User: Here is a DUF3144 domain-containing protein from Pseudomonadota, the target: MAEETNQQPQQTQDGAQPQAGTQFPPEFFECVNEYLELTHKQSQKYGERNISLAVLFAAARFNAHVFLTLVKPIDAANERKPFLDYMTTMYRRMLNEHLDGFGEERGIDVGDSELADEYRAAGIKIGRLKQDAETAAANQ
And the starting 72-residue minibinder: SWRAKFIAVDIIIALHQLSGLVRIYRREKGSMSPGRRERIEKRMAASMAVIEELLEELGSPELRAAYEEVLS

Modelled complex:
């Protein structure tokens, strides 16, 4: 009885919140479940492929807005690349985690996970990459 | 800083996922197949490596304590 990554749909099924004793913000995951419920309803009407792309488009638009809200306008150009690099790395990690979980739950061979190897290298590289990007921007 | 805010949430998400994996591992390792156990162990190790790197960058004592609690 694995706690499978597709537990996200299971959470939407029963709305389970047995997170007693955790210090994490439960309202964040309530928002995640609301989005998943919406994508499910829309997929029934418009197709999973269309909704998959719509979610990506909306996420990109919203996060671009958030970036520009958080960064000082004078810093936006210099912070653009570090922001893009961070966000794409984070999304790839999340997608890998869900693929591994769904593969385990459904008994499907999804190939070797990039997660352990990629994230050890990317974790070190993320820190070094941010330093290199800040250094390179300062030199330009 | 956008970086600090995004990293803090990133750690929280990763801690939630790690907590789930740790719970499954402790509850079921005696009965799970060797292959499933190895896959879960690799996923826990990967999650820990990411969290540790992000904690080194952010430096939050609260999130570091939460991480140690998940592993305790």
Where do they meet?

Expert: On the binder's first helix, W2 and F6 sit against a hydrophobic target patch that includes L70, F83 and Y86. Binder D10 reaches target Y86 and R93, while I12, I13 and H16 meet target F24, F28 and F29. On the second helix, R36 and R39 pair with target E104. Every structure here, like every gain, loss or tie in binding, is a computational estimate rather than a measurement.

User: With that design as the current lead, does R3Y/K5S/D10E reduce predicted affinity?

Expert: Yes, sharply. Binder Y3 gains contact with target Y86, and E10 keeps the aspartate's partners, but the short S5 loses target L70. That loss, or the longer acid displacing the helix, may contribute; the pose does shift.

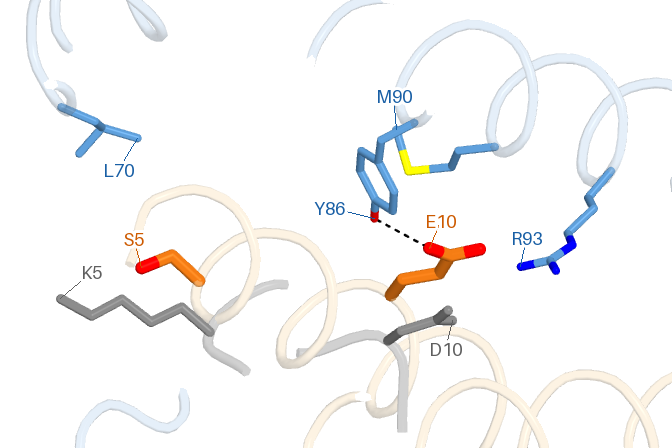
D10E and K5S near target L70, Y86, M90 and R93, with old side chains gray, new ones orange and target residues blue. Throughout, dashed lines are the polar contacts of just the one model drawn; the discussion ignores those that don't recur across predictions.

User: Does modelled binding survive R3L/I12Q/A49R intact?

Expert: No, it weakens. Binder L3 reaches target Y86, Q12 stays against target F24, and R49 finds no partner. Polar glutamine may suit that ring less than isoleucine does, and binder W2 also slips off target F67.

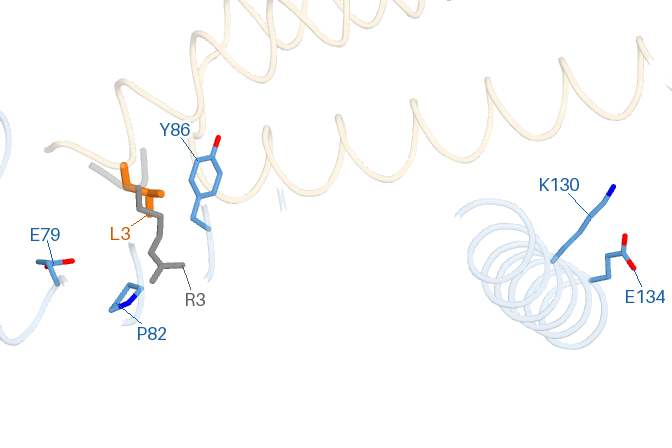
R3L with target E79, P82 and Y86.

User: Is R3Q/D10Y/I12L a predicted upgrade over the current lead?

Expert: No, a downgrade. Binder Y10 lies against target M90 and M94, but gives up the hydrogen bond to Y86 and the salt bridge to R93. Nonpolar contact seems a poor trade for those bonds, though the pose also moves. Binder Q3 still grazes target P82, and L12 keeps target F24.

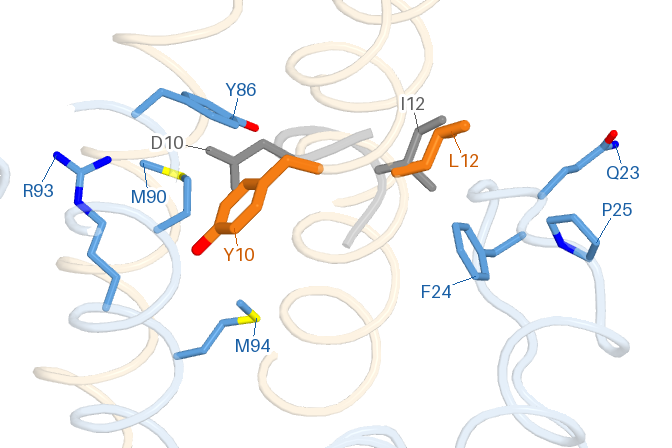
D10Y and I12L with target F24, Y86, M90, R93 and M94.

User: Is K5I/I7V/E28D expected to be a favourable change?

Expert: It is about neutral, so the starting design stays. Binder I5 keeps target L70, V7 keeps target Y86, and position 28 has no stable contact either way. Isoleucine can stand in for lysine here, which suggests that the carbon chain matters more than the charge.

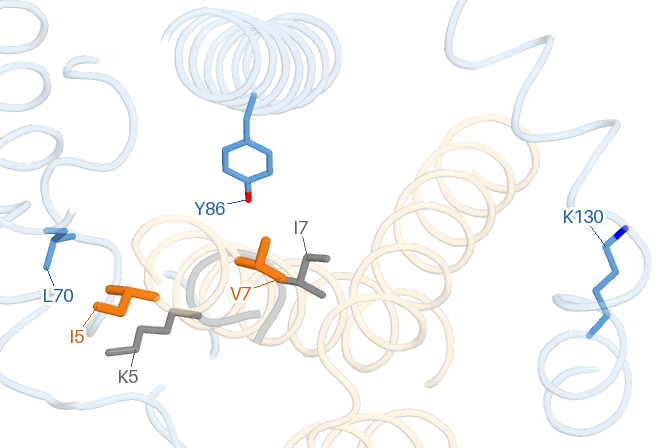
I7V and K5I with target L70 and Y86.

User: Is predicted binding preserved, improved or reduced after F6I/G20N/R36I?

Expert: Reduced. Binder I6 stays in the hydrophobic patch, exchanging target V66 for M90, but may fill it less well than a flat ring. Binder I36 cannot make the salt bridge to target E104, and N20 has no steady partner. The individual costs cannot be separated.

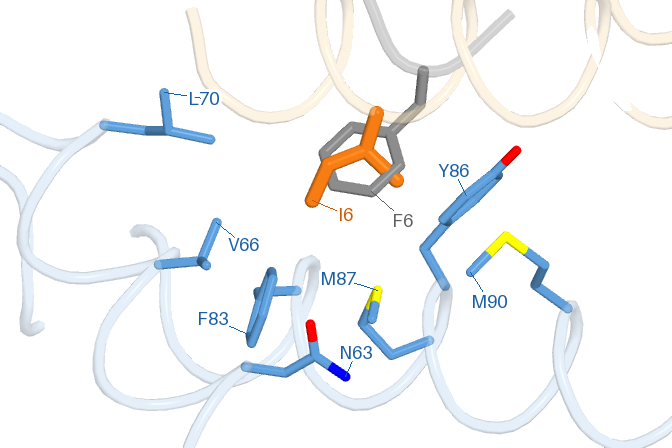
F6I among target V66, L70, F83, Y86, M87 and M90.

User: Does R3Q/E28R/E53V lower the computed affinity?

Expert: Yes, it does. Binder R3 and E53 only brush the target, E28 has no lasting contact, and none of their replacements engages it. The pose shifts, but the contacts do not explain the drop.

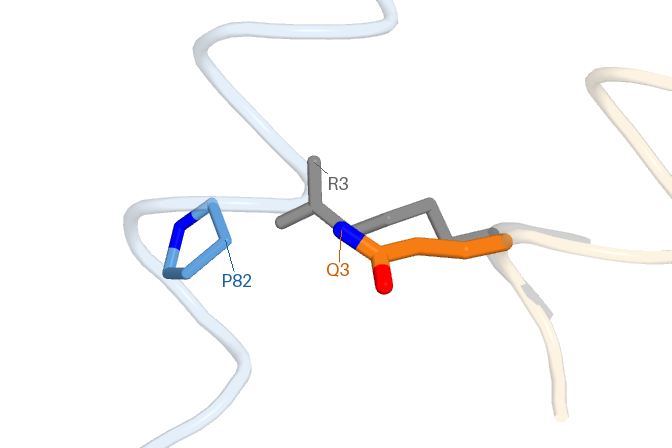
R3Q near target P82, with the old binder laid onto the new pose.

User: Does predicted binding come through G20N/A46R/S47H intact?

Expert: Yes, and it improves, making this candidate the current lead. Binder A46 only rests against target L115 and A116, whereas R46 forms salt bridges with target E97 and D100. Binder H47 adds a hydrogen bond to E97 that serine does not make, while N20 stays out of contact. Longer side chains that complement this acidic stretch probably help, though the credit cannot be divided.

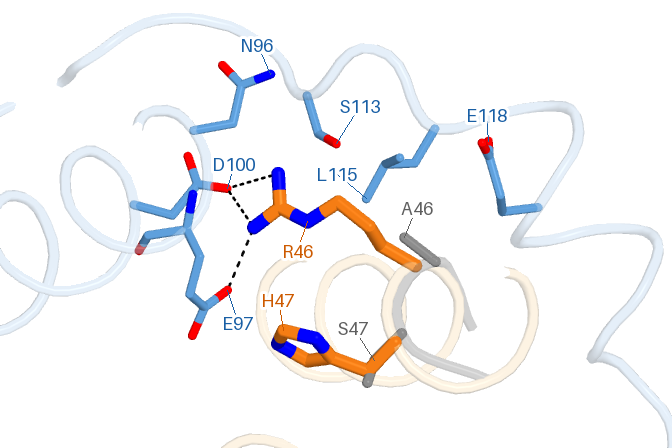
A46R and S47H with target N96, E97, D100 and L115, the old binder laid onto the new pose.

User: Is W2D/R23M/E41L an upgrade in the model?

Expert: No, a large downgrade. Binder W2 nestles among target F67, L70, P82, F83 and Y86 and hydrogen-bonds to E79; D2 retains only L70. A small acid is probably ill suited to that greasy pocket beside a glutamate. Binder L41 also forfeits the glutamate's bonds to target Y119 and K130, while position 23 stays off the interface.

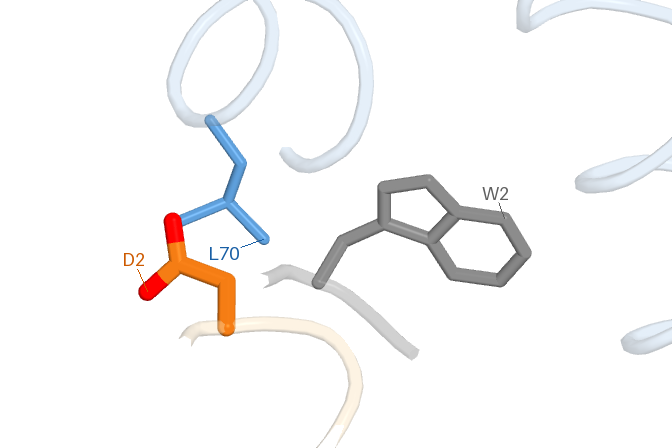
W2D beside target L70, with the old binder laid onto the new pose.

User: Do the predictions favour I12V/Q17N/R36G?

Expert: They are neutral, and the current lead stays. Binder V12 keeps target F24 and adds P25, while position 17 only skims target E97 before and after. Binder G36 drops the salt bridge to target E104, so that bond looks dispensable in this setting.

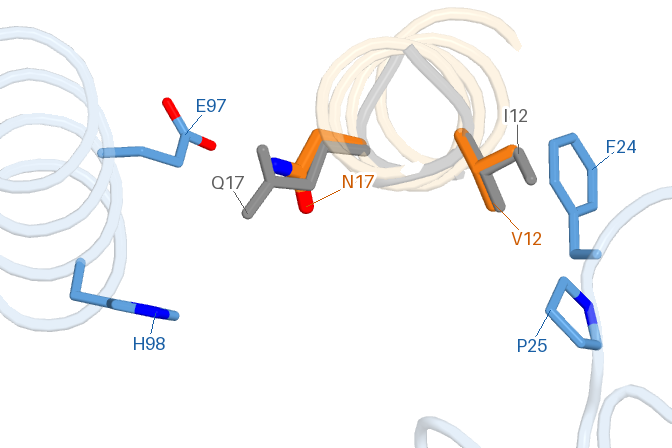
I12V and Q17N with target F24, P25, E97 and H98.

User: Following I7M/M48E/A49F, is modelled binding preserved, improved or reduced?

Expert: Improved, so this candidate becomes the current lead. Binder M48 leans on target K125, whereas E48 lies along target G127, R128 and L129 and hydrogen-bonds to the backbone of the last two. A carboxylate can accept bonds from backbone NH groups, which may explain the gain. In the shifted pose, binder E68 and L71 also reach target R128. Binder M7 keeps target Y86, and F49 loses the alanine's contact with target E118.

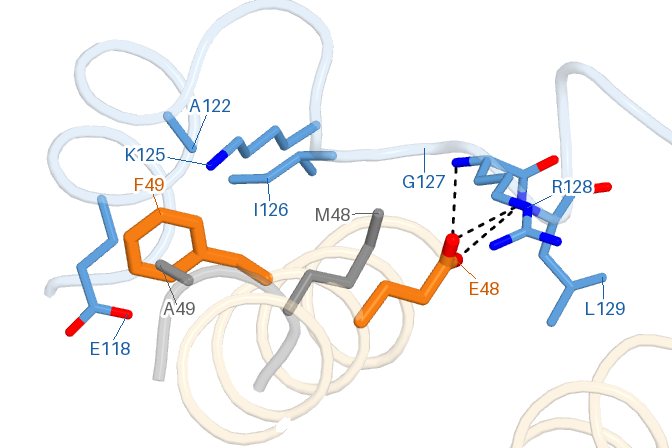
M48E and A49F with target E118, K125, G127, R128 and L129.

User: Does R39E/E52K/R64D reduce the expected affinity?

Expert: Yes. Binder E39 loses the arginine's salt bridge to target E104, and like charges may now repel. Binder K52 gains a hydrogen bond to the backbone of target A122, and D64 has no partner. As the pose shifts, binder E48 also lets go of target G127 and R128.

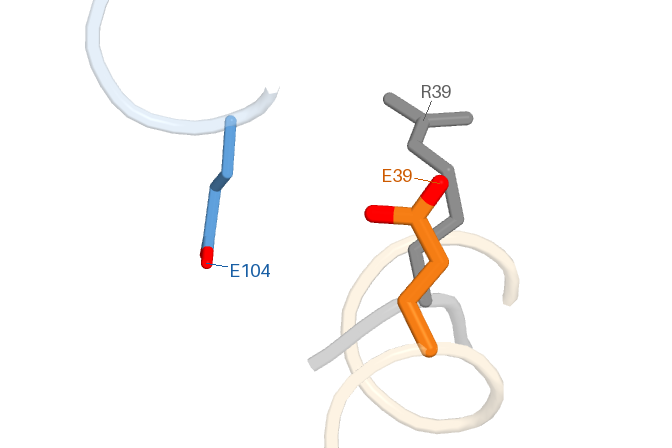
R39E with target E104.

User: Does binding survive K5R/L18N/R39K intact in the predictions?

Expert: No, it weakens. Binder R5 keeps target L70 and N18 settles against target L129, but K39 leaves target E104 and only grazes D109 and D112. Positive charge alone seems insufficient at 39; arginine's reach and broad guanidinium group may matter.

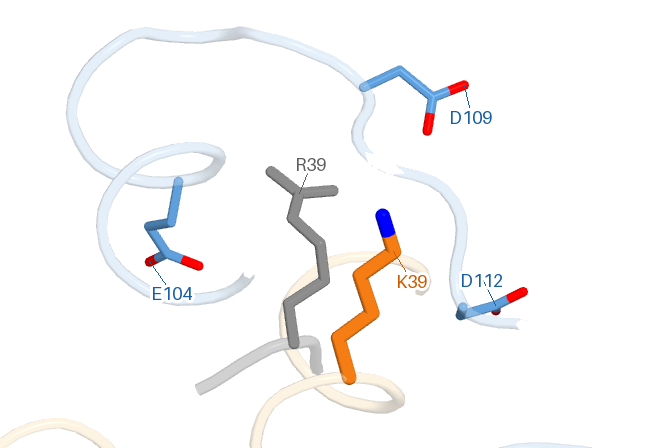
R39K with target E104, D109 and D112.

User: Is M7I/I13W/H16V a computed upgrade over the current lead?

Expert: No, a downgrade. Binder I7 keeps target Y86, and V16 keeps target F24 and F29. The bulky W13, however, leaves target F28 for M94 and E97, and binder V9 loses F28 too. Tryptophan may be too large for the spot isoleucine occupies.

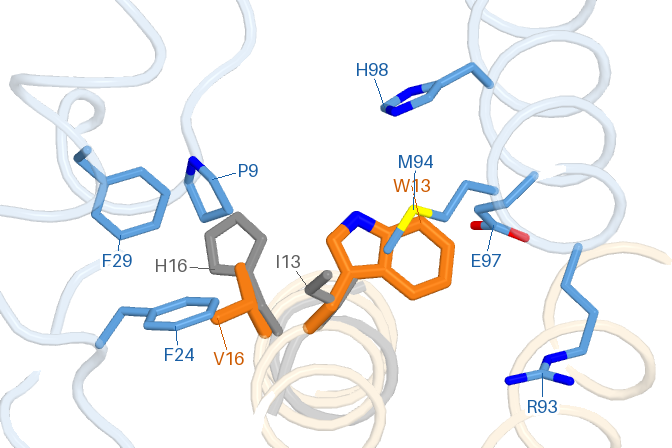
I13W and H16V with target F24, F29, M94 and E97.

User: Is M7I/A14L/N20G predicted to be favourable?

Expert: Neither favourable nor harmful, and it is not carried forward. Binder I7 holds target Y86, L14 adds contact with target R93, and G20 brushes target G15 and A16. Two earlier replacements are undone at little net cost, suggesting that M7 and N20 are not the main sources of the gains, unless L14 compensates.

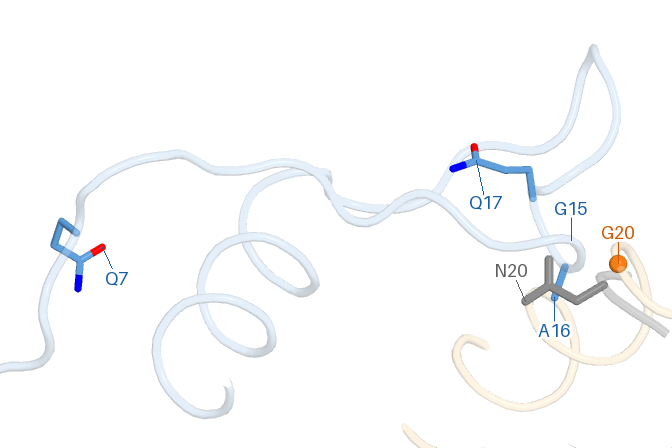
N20G near target G15 and A16.

User: Is expected binding preserved, improved or reduced with V9Y/E52T/Y67D?

Expert: Reduced. Binder V9 touches target F28, but Y9 finds no stable contact, perhaps because its ring does not fit there. Binder positions 52 and 67 are off the interface before and after. The pose moves, and binder E41 loses its salt bridge to target K130.

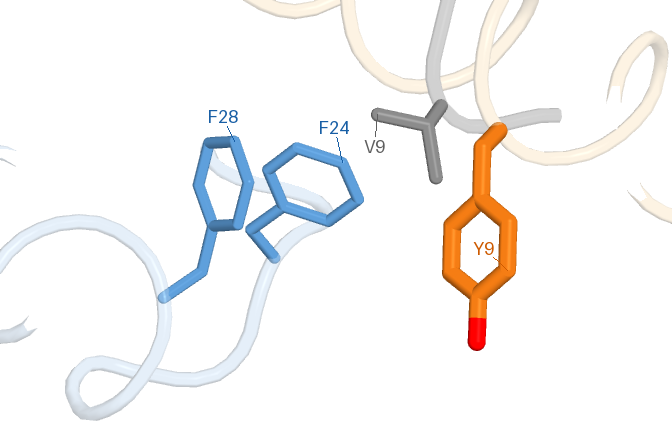
V9Y with target F24 and F28.

User: Does R3L/R46Q/H47N reduce the modelled affinity?

Expert: Yes, by a lot. Binder N47 loses the histidine's hydrogen bond to target E97. Binder R46, which only grazes target E97 and D100 in the current lead, gives way to a glutamine against target Y119. Neutral amides seem to serve this acidic stretch poorly, though binder L3, now against target Y86, could share the blame.

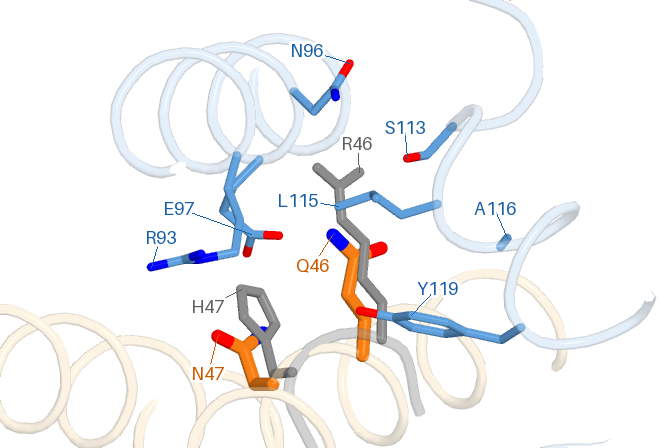
R46Q and H47N with target E97 and Y119.

User: Does computed binding survive W2H/V9M/E48W intact?

Expert: No, it weakens greatly. Binder H2 makes only glancing contact with target L70 and E79, so a smaller, more polar ring apparently cannot fill the tryptophan's pocket. Binder W48 moves to target A122 and I126, abandoning the backbone bonds to R128 and L129, while M9 keeps target F28. Either loss could be costly.

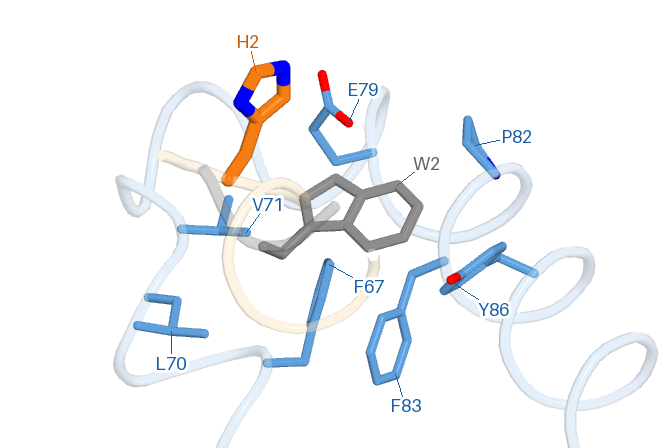
W2H with target F67, L70, E79, P82, F83 and Y86.

User: Is R43E/E52I/L71I an upgrade in predicted binding?

Expert: No, a steep downgrade. Binder R43 forms a salt bridge with target E97 and lies against D100; E43 does neither and is probably repelled by both. Binder H47 loses target E97 as well. Binder I71 keeps target L129 but not R128, and I52 merely skims target K125.

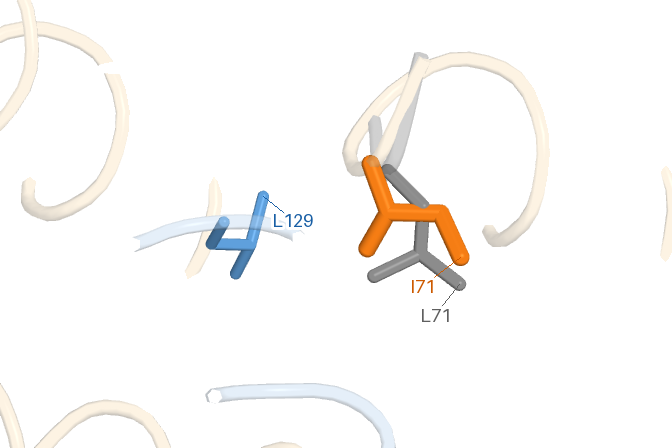
L71I with target L129, the old binder laid onto the new pose.

User: Is W2V/R3Q/M7G a favourable change in the model?

Expert: No, strongly unfavourable. Binder V2 touches target L70, V71 and F83, but loses F67, P82, Y86 and the bond to E79, so being hydrophobic seems insufficient without the size. Binder Q3 bonds to the backbone of target P82. Binder G7 trades side-chain contact with target Y86 for a backbone hydrogen bond, and glycine may also loosen the helix.

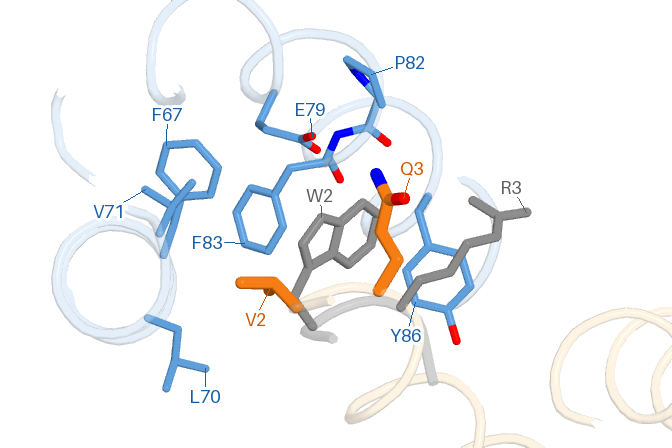
W2V and R3Q with target F67, L70, V71, E79, P82, F83 and Y86.

User: Which design comes out best overall?

Expert: The one carrying G20N/A46R/S47H and I7M/M48E/A49F. It is predicted to bind far better than the starting design, and its interface is modelled with confidence.
Its sequence is: SWRAKFMAVDIIIALHQLSNLVRIYRREKGSMSPGRRERIEKRMARHEFVIEELLEELGSPELRAAYEEVLS

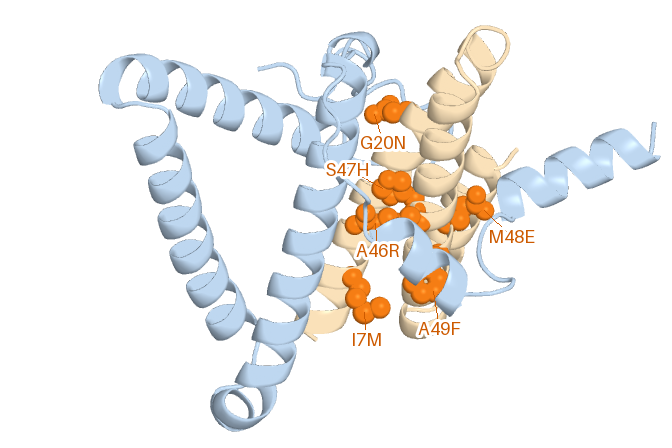
The whole final complex, with the target pale blue, the binder pale orange and side chains that differ from the start as orange spheres.

User: What does this target want from a binder?

Expert: Replacements come in groups, so each preference is an inference. On the first helix, the predictions favour large aromatics, W2 and F6, in the target's hydrophobic patch around F83 and Y86. Every candidate that replaces W2 fares far worse. They also favour aspartate at binder position 10, bonding to target Y86 and R93, and modest aliphatic side chains at 9, 12 and 13 against target F24 and F28. Binder positions 5 and 7 look more flexible, provided a carbon chain reaches target L70 and Y86.

On the second helix, the predictions favour R39, R43, R46 and H47 facing the target's acidic E97, D100 and E104. They also favour E48 bonding to the backbone of target R128 and L129, with binder E68 and L71 supporting it from the third helix.

They disfavour shrinking binder W2, bulky rings at 9, 13 or 48, acids at 39 or 43, and neutral amides in place of R46 and H47.